Reading a mixed-charge helical patch with an antibody

The most distinctive residue of this site is a phenylalanine, the only aromatic side chain in the patch, sitting where a helix gives way to a loop. Around it lie lysines, glutamates, asparagines and a few small or greasy residues. The target is a DUF721 domain-containing protein from an Ignavibacteria bacterium, and the binder is an antibody Fv. Every structure and every effect on binding described here is computed, not measured, so whether any of these designs really binds is unknown.

Target sequence: MSTDIKSLSQILNDVLNKYELNEIVEKNLLIEKFKEVVGEQIAKQVEFKNFEKGILTIEVESSSWKNEIFLLREQIIEKINNAFGKQIVKELKIL
Starting design, heavy then light chain: VH: EVQLQQSGAELVKPGASVKLSCKASGYDFTDYYMHWVKQRPGRGLEWIGRIDPEDGDTKYNEKFKSKATLTVDKPSSTAYMQLSSLTSEDSAVYYCARIIADKDSPSLYWGQGTTLTVSS VL: QAVVTQESALTTSPGETVTLTCRSSTGAVEFFHFANWVQEKPDHLFTGLIGGTSNRVPGVPARFSGSLIGNKAALTITGAQTEDEAIYFCALLGNPNWVFGGGTKLTVL

A model of the two together, with the target as the first chain:
Amino acid sequence: MSTDIKSLSQILNDVLNKYELNEIVEKNLLIEKFKEVVGEQIAKQVEFKNFEKGILTIEVESSSWKNEIFLLREQIIEKINNAFGKQIVKELKIL
Amino acid sequence: EVQLQQSGAELVKPGASVKLSCKASGYDFTDYYMHWVKQRPGRGLEWIGRIDPEDGDTKYNEKFKSKATLTVDKPSSTAYMQLSSLTSEDSAVYYCARIIADKDSPSLYWGQGTTLTVSS
Amino acid sequence: QAVVTQESALTTSPGETVTLTCRSSTGAVEFFHFANWVQEKPDHLFTGLIGGTSNRVPGVPARFSGSLIGNKAALTITGAQTEDEAIYFCALLGNPNWVFGGGTKLTVL
């Protein structure tokens, strides 16, 4: 029977690497889901800036699109979360 | 194996209240929303609302906002729906469901339903 | 409030291809509606088939496929079998909550 034995530092590094990879995957899936939720026309107006601790930050240069997205932000959040079946986005910050 | 086990059939009088239950197993109950759906013959399915078991946050269909109250008990992994001021229009089959419509990993689990009959 | 409309009934035969549709009163069905399909068999047995418009739930037979056709969500059964006789519901994610259709009764003769 072959068993790998890892030191404490190796276990810690493996956990940290796993969390970093999972976070990158979640950000990419979230960006895709956001674009799906808002549709192609709106998605073209939006630049993803950051996602941390449930706060999704986007930048919108068009003032008319910025205002429309702002008015719909709670609906956008709920749609994203419903598609995933869980709360992922807590707040949409619009720059 | 994900399972949603619902409580048994109910026969109640108009004006009463009833509390239906949905016990989840096979996954971490607090990780996903729980949805509730009403089915009447010839009327299709109506979405009632959803609850986040992690923090108890709820959203309701406006039609059901004064009728239904969703709660959870985390230790027992059980979701509840209370229906108040019952009328014959509330006679239906009620389902709990876990709905994940993500295109990469869709997951759609439904309870077996609870039949509610409101009869005078 | 959005209304989701499905054919009330369709009849097919074993081996035939049949397509069920799902229309929204608010306009064309898009990918952002996250169309999903569930099958109801006797005794209220619900089985999820399709989520995210086109993606099969694991374990669902390959004869079931989902797509967007002509501004509608569509469930296609390629080579229908007698056990496919059931009621099929679609759901669309509205703004922001799920809206179900009235269901299509599929008869396989």
């Amino acid at each position: 029977m072959s068993t790998d034995i890892k030191s404490l530092s190796q276990i810690l590094n493996d956990v940290l690497n796993k969390y970093e990879l999972n976070e990158i995957v979640e950000k990419n899936l979230l960006i895709e889901k956001f674009k799906e939720v808002v549709g192609e026309q709106i998605a073209k107006q939006v630049e993803f800036k950051n996602f941390e601790k449930g706060i999704l930050t986007i930048e919108v240069e068009s003032s008319s699109w910025k205002n429309e997205i702002f008015l719909l932000r709670e609906q956008i959040i709920e749609k994203i979360n419903n598609a995933f079946g869980k709360q992922i986005v807590k707040e949409l910050k619009i720059l | 194996e994900v399972q949603l086990q619902q409580s048994g059939a109910e026969l109640v009088k108009p004006g009463a209240s009833v509390k239906l239950s949905c016990k989840a197993s096979g996954y971490d109950f607090t990780d996903y929303y729980m949805h509730w759906v009403k089915q009447r013959p010839g009327r299709g399915l109506e979405w009632i609302g959803r609850i986040d078991p992690e923090d108890g946050d709820t959203k309701y269909n406006e039609k059901f906002k004064s009728k239904a109250t969703l709660t959870v008990d985390k230790p027992s992994s059980t979701a509840y729906m209370q229906l108040s001021s019952l009328t014959s229009e509330d006679s239906a089959v009620y389902y709990c469901a876990r709905i994940i419509a993500d295109k990469d990993s869709p997951s759609l689990y439904w309870g077996q339903g609870t039949t509610l009959t409101v009869s005078s | 409030q959005a209304v989701v409309t499905q054919e009330s009934a369709l009849t097919t035969s074993p081996g035939e291809t049949v397509t069920l549709t799902c229309r929204s009163s608010t306009g064309a069905v898009e990918f952002f509606h996250f169309a999903n399909w569930v099958q109801e068999k006797p005794d209220h047995l619900f089985t999820g088939l399709i989520g995210g418009t086109s993606n099969r739930v694991p374990g669902v037979p390959a004869r079931f496929s989902g797509s967007l056709i002509g501004n509608k969500a569509a469930l296609t059964i390629t080579g229908a079998q007698t056990e496919d006789e059931a009621i099929y519901f679609c759901a669309l994610l509205g703004n922001p909550n799920w809206v179900f259709g009235g269901g299509t009764k599929l008869t396989v003769l």

Numbering runs sequentially along each chain. H: marks the heavy chain and L: the light chain; residues without a prefix belong to the target, so the phenylalanine is F84. In the starting model, H:Y33 lies against N81, N82, G85, K86 and Q87, H:R50 forms a salt bridge with E78, H:D102 forms one with K33, and L:F34 covers K33, E36, V37 and A83. This design is the first baseline.

Step 1 makes four replacements: H:R50G in CDR-H2, H:I99D in CDR-H3, L:F34N in CDR-L1 and L:N95E in CDR-L3. The result is a much poorer predicted binder, and the baseline stays. The model no longer places the binder with confidence, so new contacts cannot be read. In the baseline, H:R50 pairs with E78, L:F34 packs against the K33 to V37 stretch and A83, L:N95 hydrogen-bonds to K79, and H:I99 only grazes N82 and G85. Glycine has no side chain to pair with E78, which probably contributes, but the four changes cannot be separated.

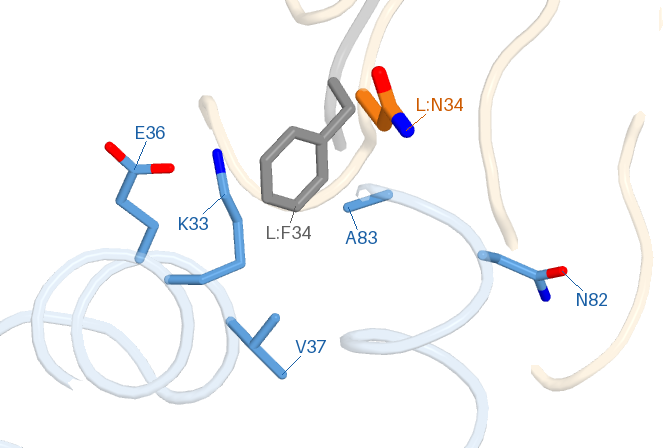
L:F34N, with the old side chain in gray, the new one in orange and target residues K33, E36, V37, N82 and A83 in blue, laid onto the earlier design's pose. Only one of the repeated predictions is pictured each time, with dashes for its possible hydrogen bonds; the text follows the consensus of the predictions, so the two can differ.

Step 2 makes two neighboring replacements in CDR-L3, L:L93Y and L:G94H. Together they are predicted to be very harmful, and the baseline stays. L:L93 packs against K79 and N82, while L:G94 makes only slight contact with K79. Both new side chains are much bulkier, and a likely reading is that this part of the interface has little room for them. With the predicted pose lost, that remains an inference.

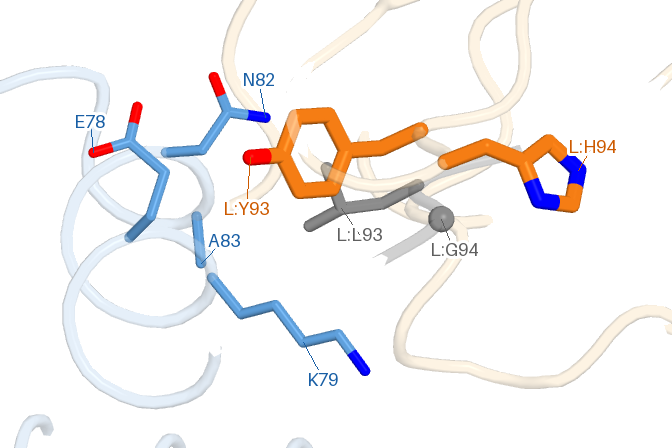
L:L93Y and L:G94H beside E78, K79, N82 and A83.

Step 3 makes two replacements in CDR-H3, H:D104H and H:P106L. This design ranks higher in the predictions and becomes the new baseline. H:D104 had sat near E32, negative beside negative; H:H104 instead packs against L29. Removing that like-charge clash is a plausible reason for the gain. H:P106 has no steady target contact before or after, so its share is unknown. Elsewhere, H:D102 now also touches F84, and L:L93 reaches A83.

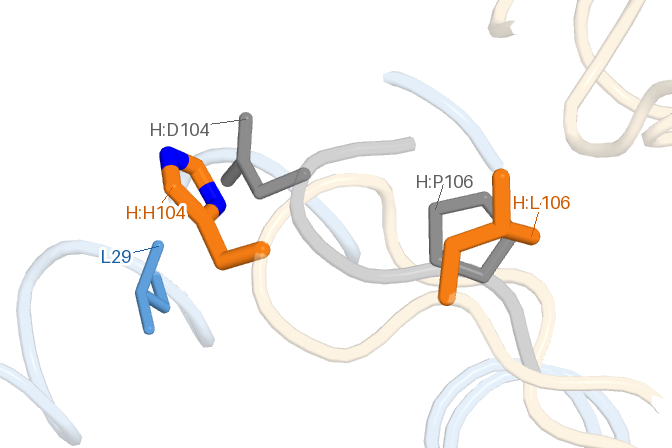
H:D104H and H:P106L, with target residue L29.

Step 4 makes four replacements: H:I99Q, H:D102E and H:H104W in CDR-H3, and L:P96Y in CDR-L3. The combination is expected to be a weaker binder, and the baseline stays. Some contacts are gained: H:Q99 hydrogen-bonds to the backbone of N82, H:W104 packs on L29 and K33, and H:D52 pairs with K86. But H:E102 loses its predecessor's contacts with K33, A83 and F84, and L:Y96 loses the backbone hydrogen bond to N82. Glutamate keeps aspartate's charge but is longer, so length may matter at H:102.

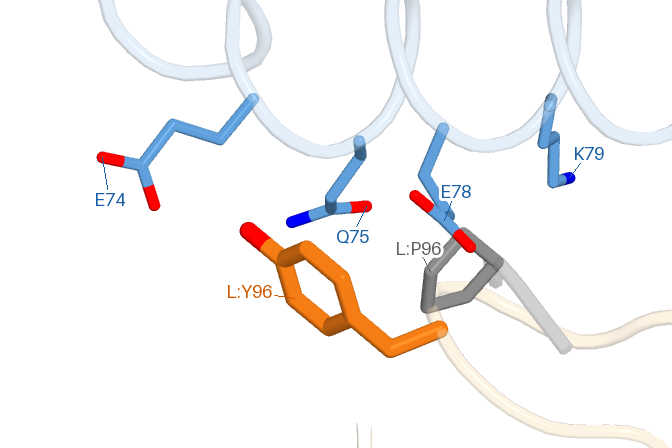
L:P96Y beside E74, Q75, E78 and K79.

Step 5 makes two replacements in CDR-L1, L:F31P and L:F32G. The pair is predicted to be helpful and is carried forward into the baseline. This is a surprise on contacts alone. L:F32 packed on V37 and its backbone hydrogen-bonded to K79, whereas L:G32 only brushes E36, V37 and K79. Neither L:F31 nor L:P31 shows a steady contact here. The listed contacts do not explain the gain, and the two changes were not tested apart.

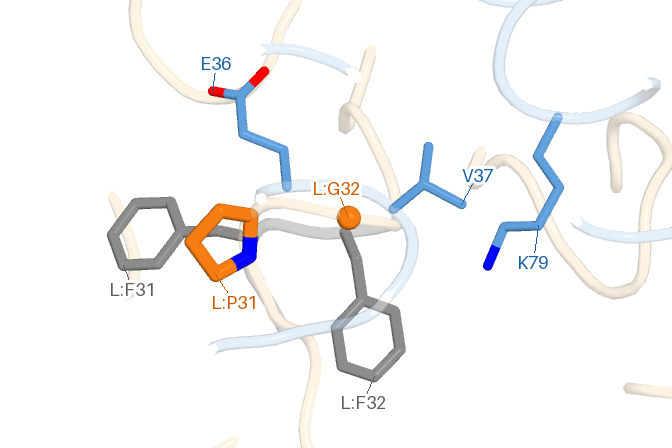
L:F32G and L:F31P, with E36, V37 and K79.

Step 6 makes two heavy-chain replacements, H:Y33P in CDR-H1 and H:D52E in CDR-H2. It ranks far lower in the predictions, and the baseline stays. H:Y33 spreads over N81, N82, G85, K86 and Q87, and its backbone hydrogen-bonds to the backbone of G85; H:D52 hydrogen-bonds to Q87. Proline lacks tyrosine's large aromatic ring, so much of that surface is probably left uncovered. The replacement pose is too uncertain to show what takes its place.

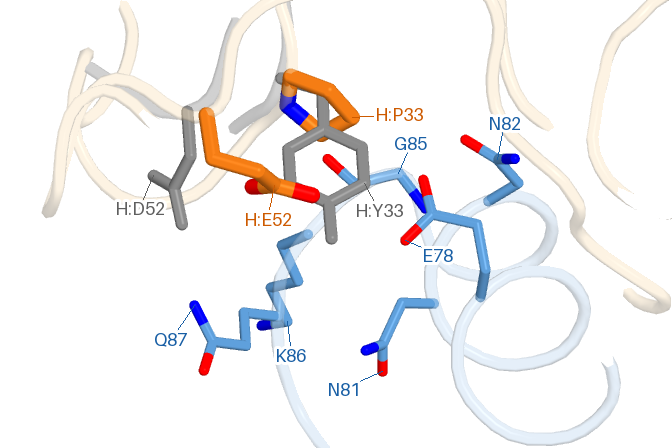
H:Y33P and H:D52E, laid onto the earlier design's pose, near E78, N81, N82, G85, K86 and Q87.

Step 7 makes four replacements: H:Y33P again, H:R50G and H:D52F in CDR-H2, and L:G94T in CDR-L3. The design is a far poorer predicted binder, and the baseline stays. At stake are the broad H:Y33 contact, the H:R50 salt bridge with E78, the H:D52 hydrogen bond to Q87 and the light touch of L:G94 on K79. Phenylalanine cannot replace aspartate's side-chain hydrogen bonding, one possible cost among several. No trustworthy pose separates them.

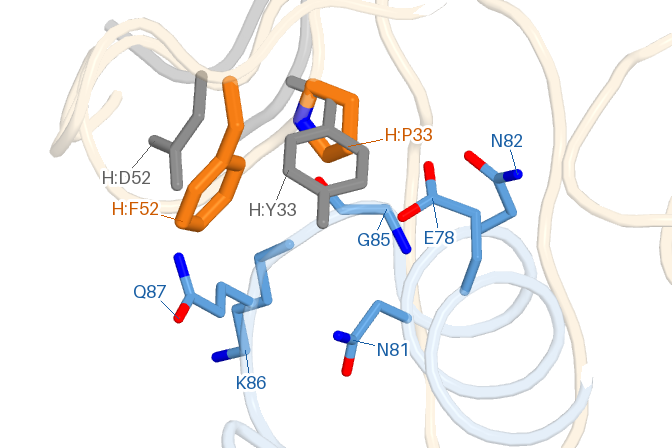
H:Y33P and H:D52F, laid onto the earlier design's pose, near E78, N81, N82, G85, K86 and Q87.

Step 8 makes four replacements: H:Y32F and H:Y33K in CDR-H1, H:D102T in CDR-H3 and L:N97L in CDR-L3. Together they are predicted to be very harmful, and the baseline stays. H:Y32 packs on K86, H:Y33 covers the N81 to Q87 stretch, H:D102 pairs with K33, and L:N97 has only marginal contact with E78 and N82. Lysine at H:33 would bring a positive charge toward K86, which is likely unfavorable. The model gives no dependable view of the new interface.

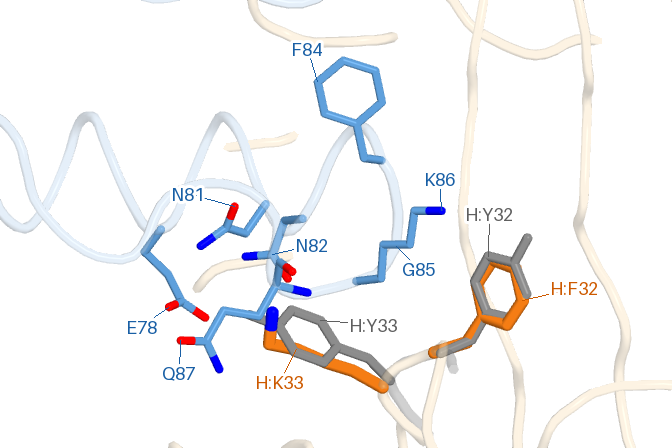
H:Y33K and H:Y32F, laid onto the earlier design's pose, with E78, N81, N82, F84, G85, K86 and Q87.

Step 9 makes two replacements, H:K59W in CDR-H2 and L:F34I in CDR-L1. The design is expected to be a much weaker binder, and the baseline stays. H:K59 lies against E78, and L:F34 against K33, E36, V37 and A83. Isoleucine is also nonpolar, so if L:34 contributes to the loss, greasiness alone is probably not enough there. H:K59W may equally be responsible, since the pose becomes unreliable.

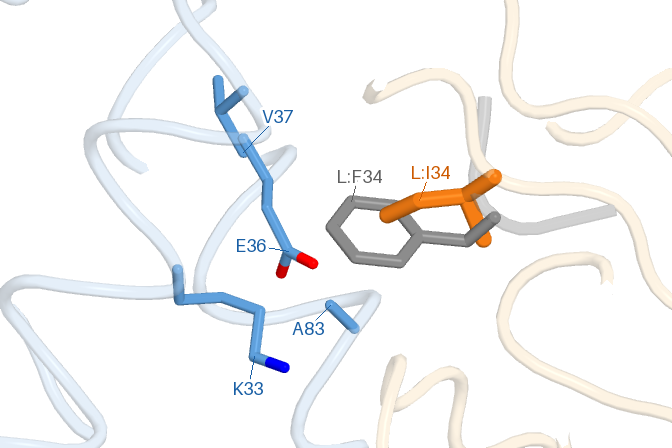
L:F34I, laid onto the earlier design's pose, with K33, E36, V37 and A83.

Step 10 makes two replacements, H:D102H in CDR-H3 and L:G32Y in CDR-L1. It ranks far lower in the predictions, and the baseline stays. This time the interface can be read. H:H102 keeps the backbone hydrogen bond with A83 and the packing on F84, but loses the salt bridge with K33. L:Y32 gains packing on V37, and H:K103 pairs with E32, while L:P96 lets go of Q75 and K79. Losing the negative charge that faces K33 is a likely cost.

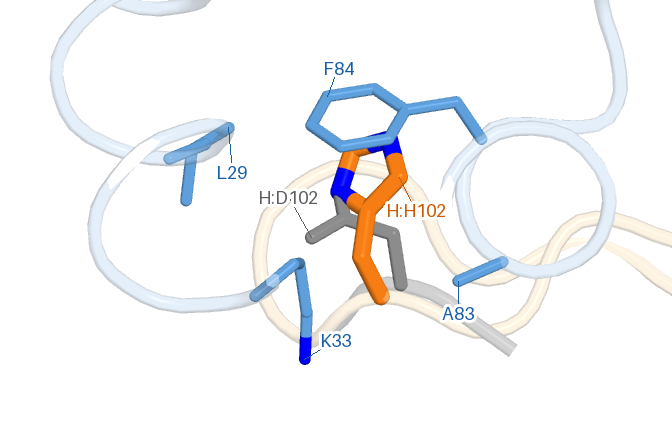
H:D102H, with L29, K33, A83 and F84.

Step 11 makes two replacements, H:Y33I in CDR-H1 and L:L93S in CDR-L3. The result is a far poorer predicted binder, and the baseline stays. H:Y33 covers N81, N82, G85, K86 and Q87, and L:L93 packs on K79, N82 and A83. Serine is small and polar, so it probably cannot fill leucine's place. Either change could be to blame, and the model settles on no clear arrangement.

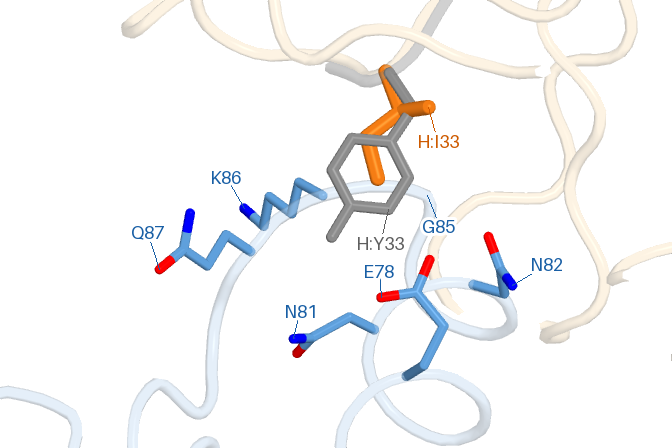
H:Y33I, laid onto the earlier design's pose, near E78, N81, N82, G85, K86 and Q87.

Step 12 makes two replacements, H:Y33L in CDR-H1 and H:I99P in CDR-H3. The pair is predicted to be very harmful, and the baseline stays. H:I99 makes only faint contact with N82 and G85, so the larger contact at risk is that of H:Y33 with N81 through Q87. Leucine is greasy but has no aromatic ring, which may be the shortfall. Again the predicted pose is not firm enough to test the idea.

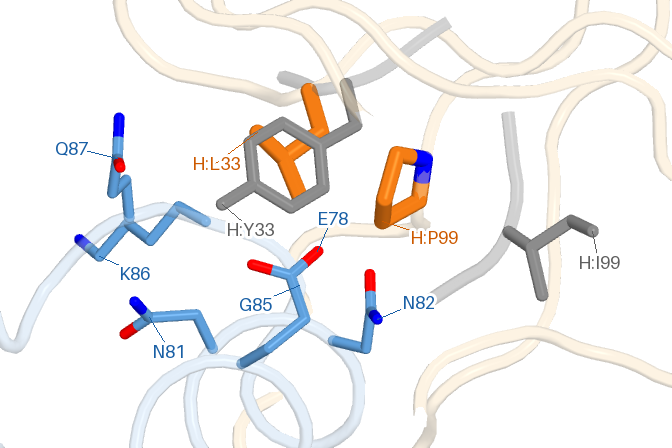
H:Y33L and H:I99P, with E78, N81, N82, G85, K86 and Q87.

Step 13 makes four replacements: H:H35R in CDR-H1, H:A101S in CDR-H3, and L:L93F and L:G94S in CDR-L3. The design is expected to be a much weaker binder, and the baseline stays. H:H35 just reaches N82, H:A101 shares a backbone hydrogen bond with A83, L:L93 packs on K79, N82 and A83, and L:G94 skims K79. Phenylalanine is nonpolar like leucine but larger, so size may be the problem at L:93. The contacts cannot say which change dominates.

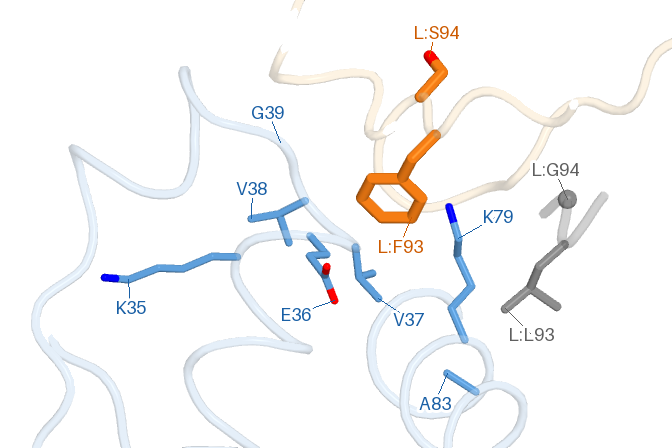
L:L93F and L:G94S, laid onto the earlier design's pose, with K35, E36, V37, V38, G39, K79 and A83.

Step 14 makes four replacements: H:Y33H in CDR-H1, H:A101I in CDR-H3, and L:G94Q and L:N95D in CDR-L3. It ranks far lower in the predictions, and the baseline stays. H:Y33 and H:A101 hold their usual places against N81 to Q87 and A83, while L:N95 now has only loose contact with Q75 and K79. Histidine does have a ring, but a smaller and more polar one, so it may cover this surface less well. The pose is unresolved, and the cause stays shared.

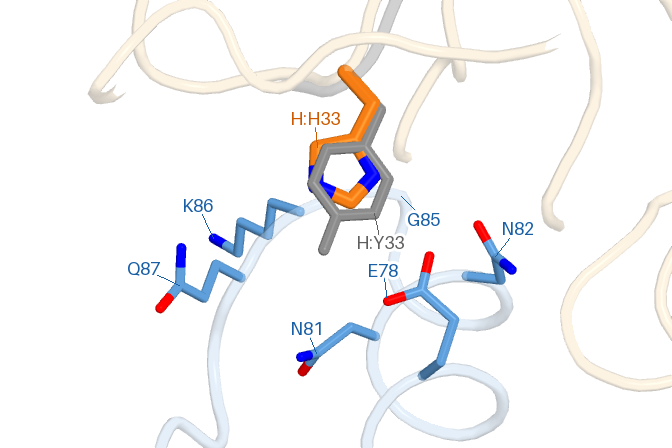
H:Y33H, laid onto the earlier design's pose, near E78, N81, N82, G85, K86 and Q87.

Step 15 makes two replacements, H:R50K in CDR-H2 and L:F34D in CDR-L1. The design is a poorer predicted binder, though not drastically so, and the baseline stays. H:K50 keeps the salt bridge with E78 and adds a hydrogen bond to N82. L:D34 trades broad packing for a salt bridge with K33, but lies close to E36, where like charges probably repel. Contacts also disappear elsewhere: H:Y33 with N82, H:D52 with Q87 and H:K59 with E78.

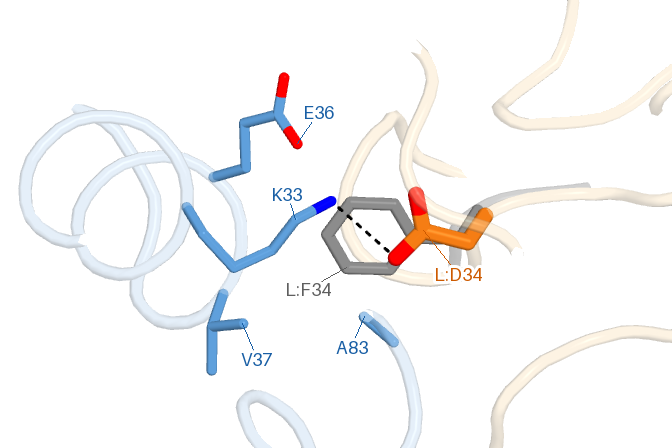
L:F34D, with K33, E36, V37 and A83.

Step 16 makes four replacements: H:Y33F in CDR-H1, H:I100V and H:A101E in CDR-H3, and L:N95A in CDR-L3. The combination is predicted to be helpful and becomes the new baseline. H:F33 keeps every listed contact of H:Y33, so the tyrosine hydroxyl is probably not essential. H:V100 still packs on F84, H:E101 keeps the backbone hydrogen bond with A83 and adds packing on it, and L:A95 packs on Q75. H:D52 and H:D57 gain packing on Q87, while L:P96 loses Q75 and E78. No single change can claim the gain.

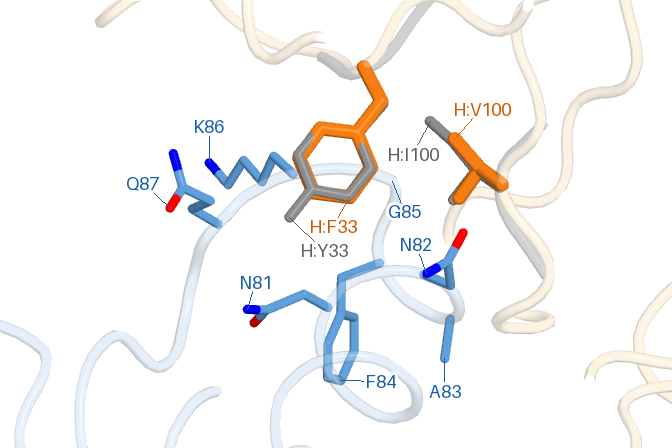
H:Y33F and H:I100V, with N81, N82, A83, F84, G85, K86 and Q87.

Step 17 makes four replacements: H:F33N in CDR-H1, H:D57S in CDR-H2, L:P31R in CDR-L1 and L:L93Y in CDR-L3. The result is a far poorer predicted binder, and the baseline stays. H:F33 covers N81 to Q87, H:D57 packs on Q87, L:P31 on E36, and L:L93 on K79 and N82. Asparagine is small and polar beside phenylalanine, so the H:33 surface is probably poorly filled. With no reliable pose, the other three changes remain suspects too.

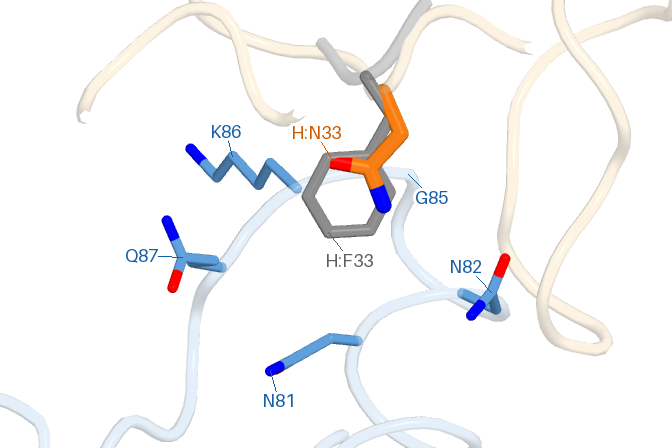
H:F33N, laid onto the earlier design's pose, with N81, N82, G85, K86 and Q87.

The best design overall is the one produced at step 16, and it ranks far higher in the predictions than the starting design.

Final design, heavy then light chain: VH: EVQLQQSGAELVKPGASVKLSCKASGYDFTDYFMHWVKQRPGRGLEWIGRIDPEDGDTKYNEKFKSKATLTVDKPSSTAYMQLSSLTSEDSAVYYCARIVEDKHSLSLYWGQGTTLTVSS VL: QAVVTQESALTTSPGETVTLTCRSSTGAVEPGHFANWVQEKPDHLFTGLIGGTSNRVPGVPARFSGSLIGNKAALTITGAQTEDEAIYFCALLGAPNWVFGGGTKLTVL

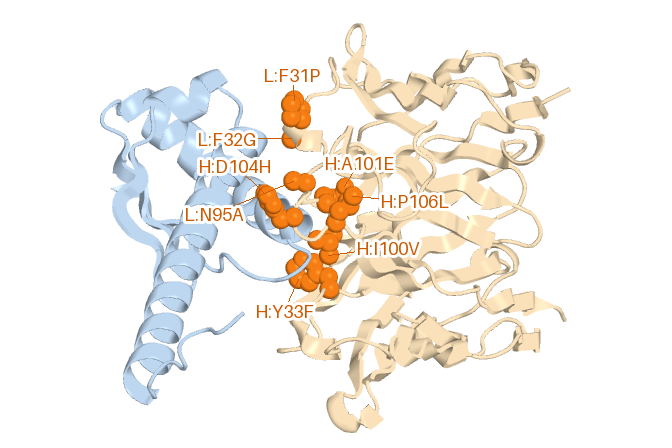
The whole final complex, with the target in pale blue, the binder in pale orange and the side chains that differ from the start as orange spheres.

What does this target want from a binder? The predictions favor a phenyl-type ring at H:33, over N81, N82 and the G85 to Q87 loop. Tyrosine and phenylalanine both serve, while every design with proline, lysine, isoleucine, leucine, histidine or asparagine there ranks far lower, always alongside other changes. They favor phenylalanine at L:34, against K33, E36, V37 and A83; asparagine, isoleucine and aspartate all appear in poorer designs. They favor leucine at L:93, where tyrosine, phenylalanine and serine do badly in company.

Charge needs matching. Keep a positive residue at H:50 facing E78: arginine is the safe choice, and lysine holds the salt bridge, though its one design ranks lower. Keep aspartate at H:102 facing K33, since glutamate, threonine and histidine all come with losses. Avoid a negative charge at H:104, near E32; histidine, which packs on L29, is the better-supported choice. Around F84, a modest greasy side chain such as valine or isoleucine at H:100 is compatible with good predictions. L:31 and L:32 tolerate proline and glycine, so not every position needs a large side chain. These lessons mostly come from combined changes, so treat them as leads to test one at a time.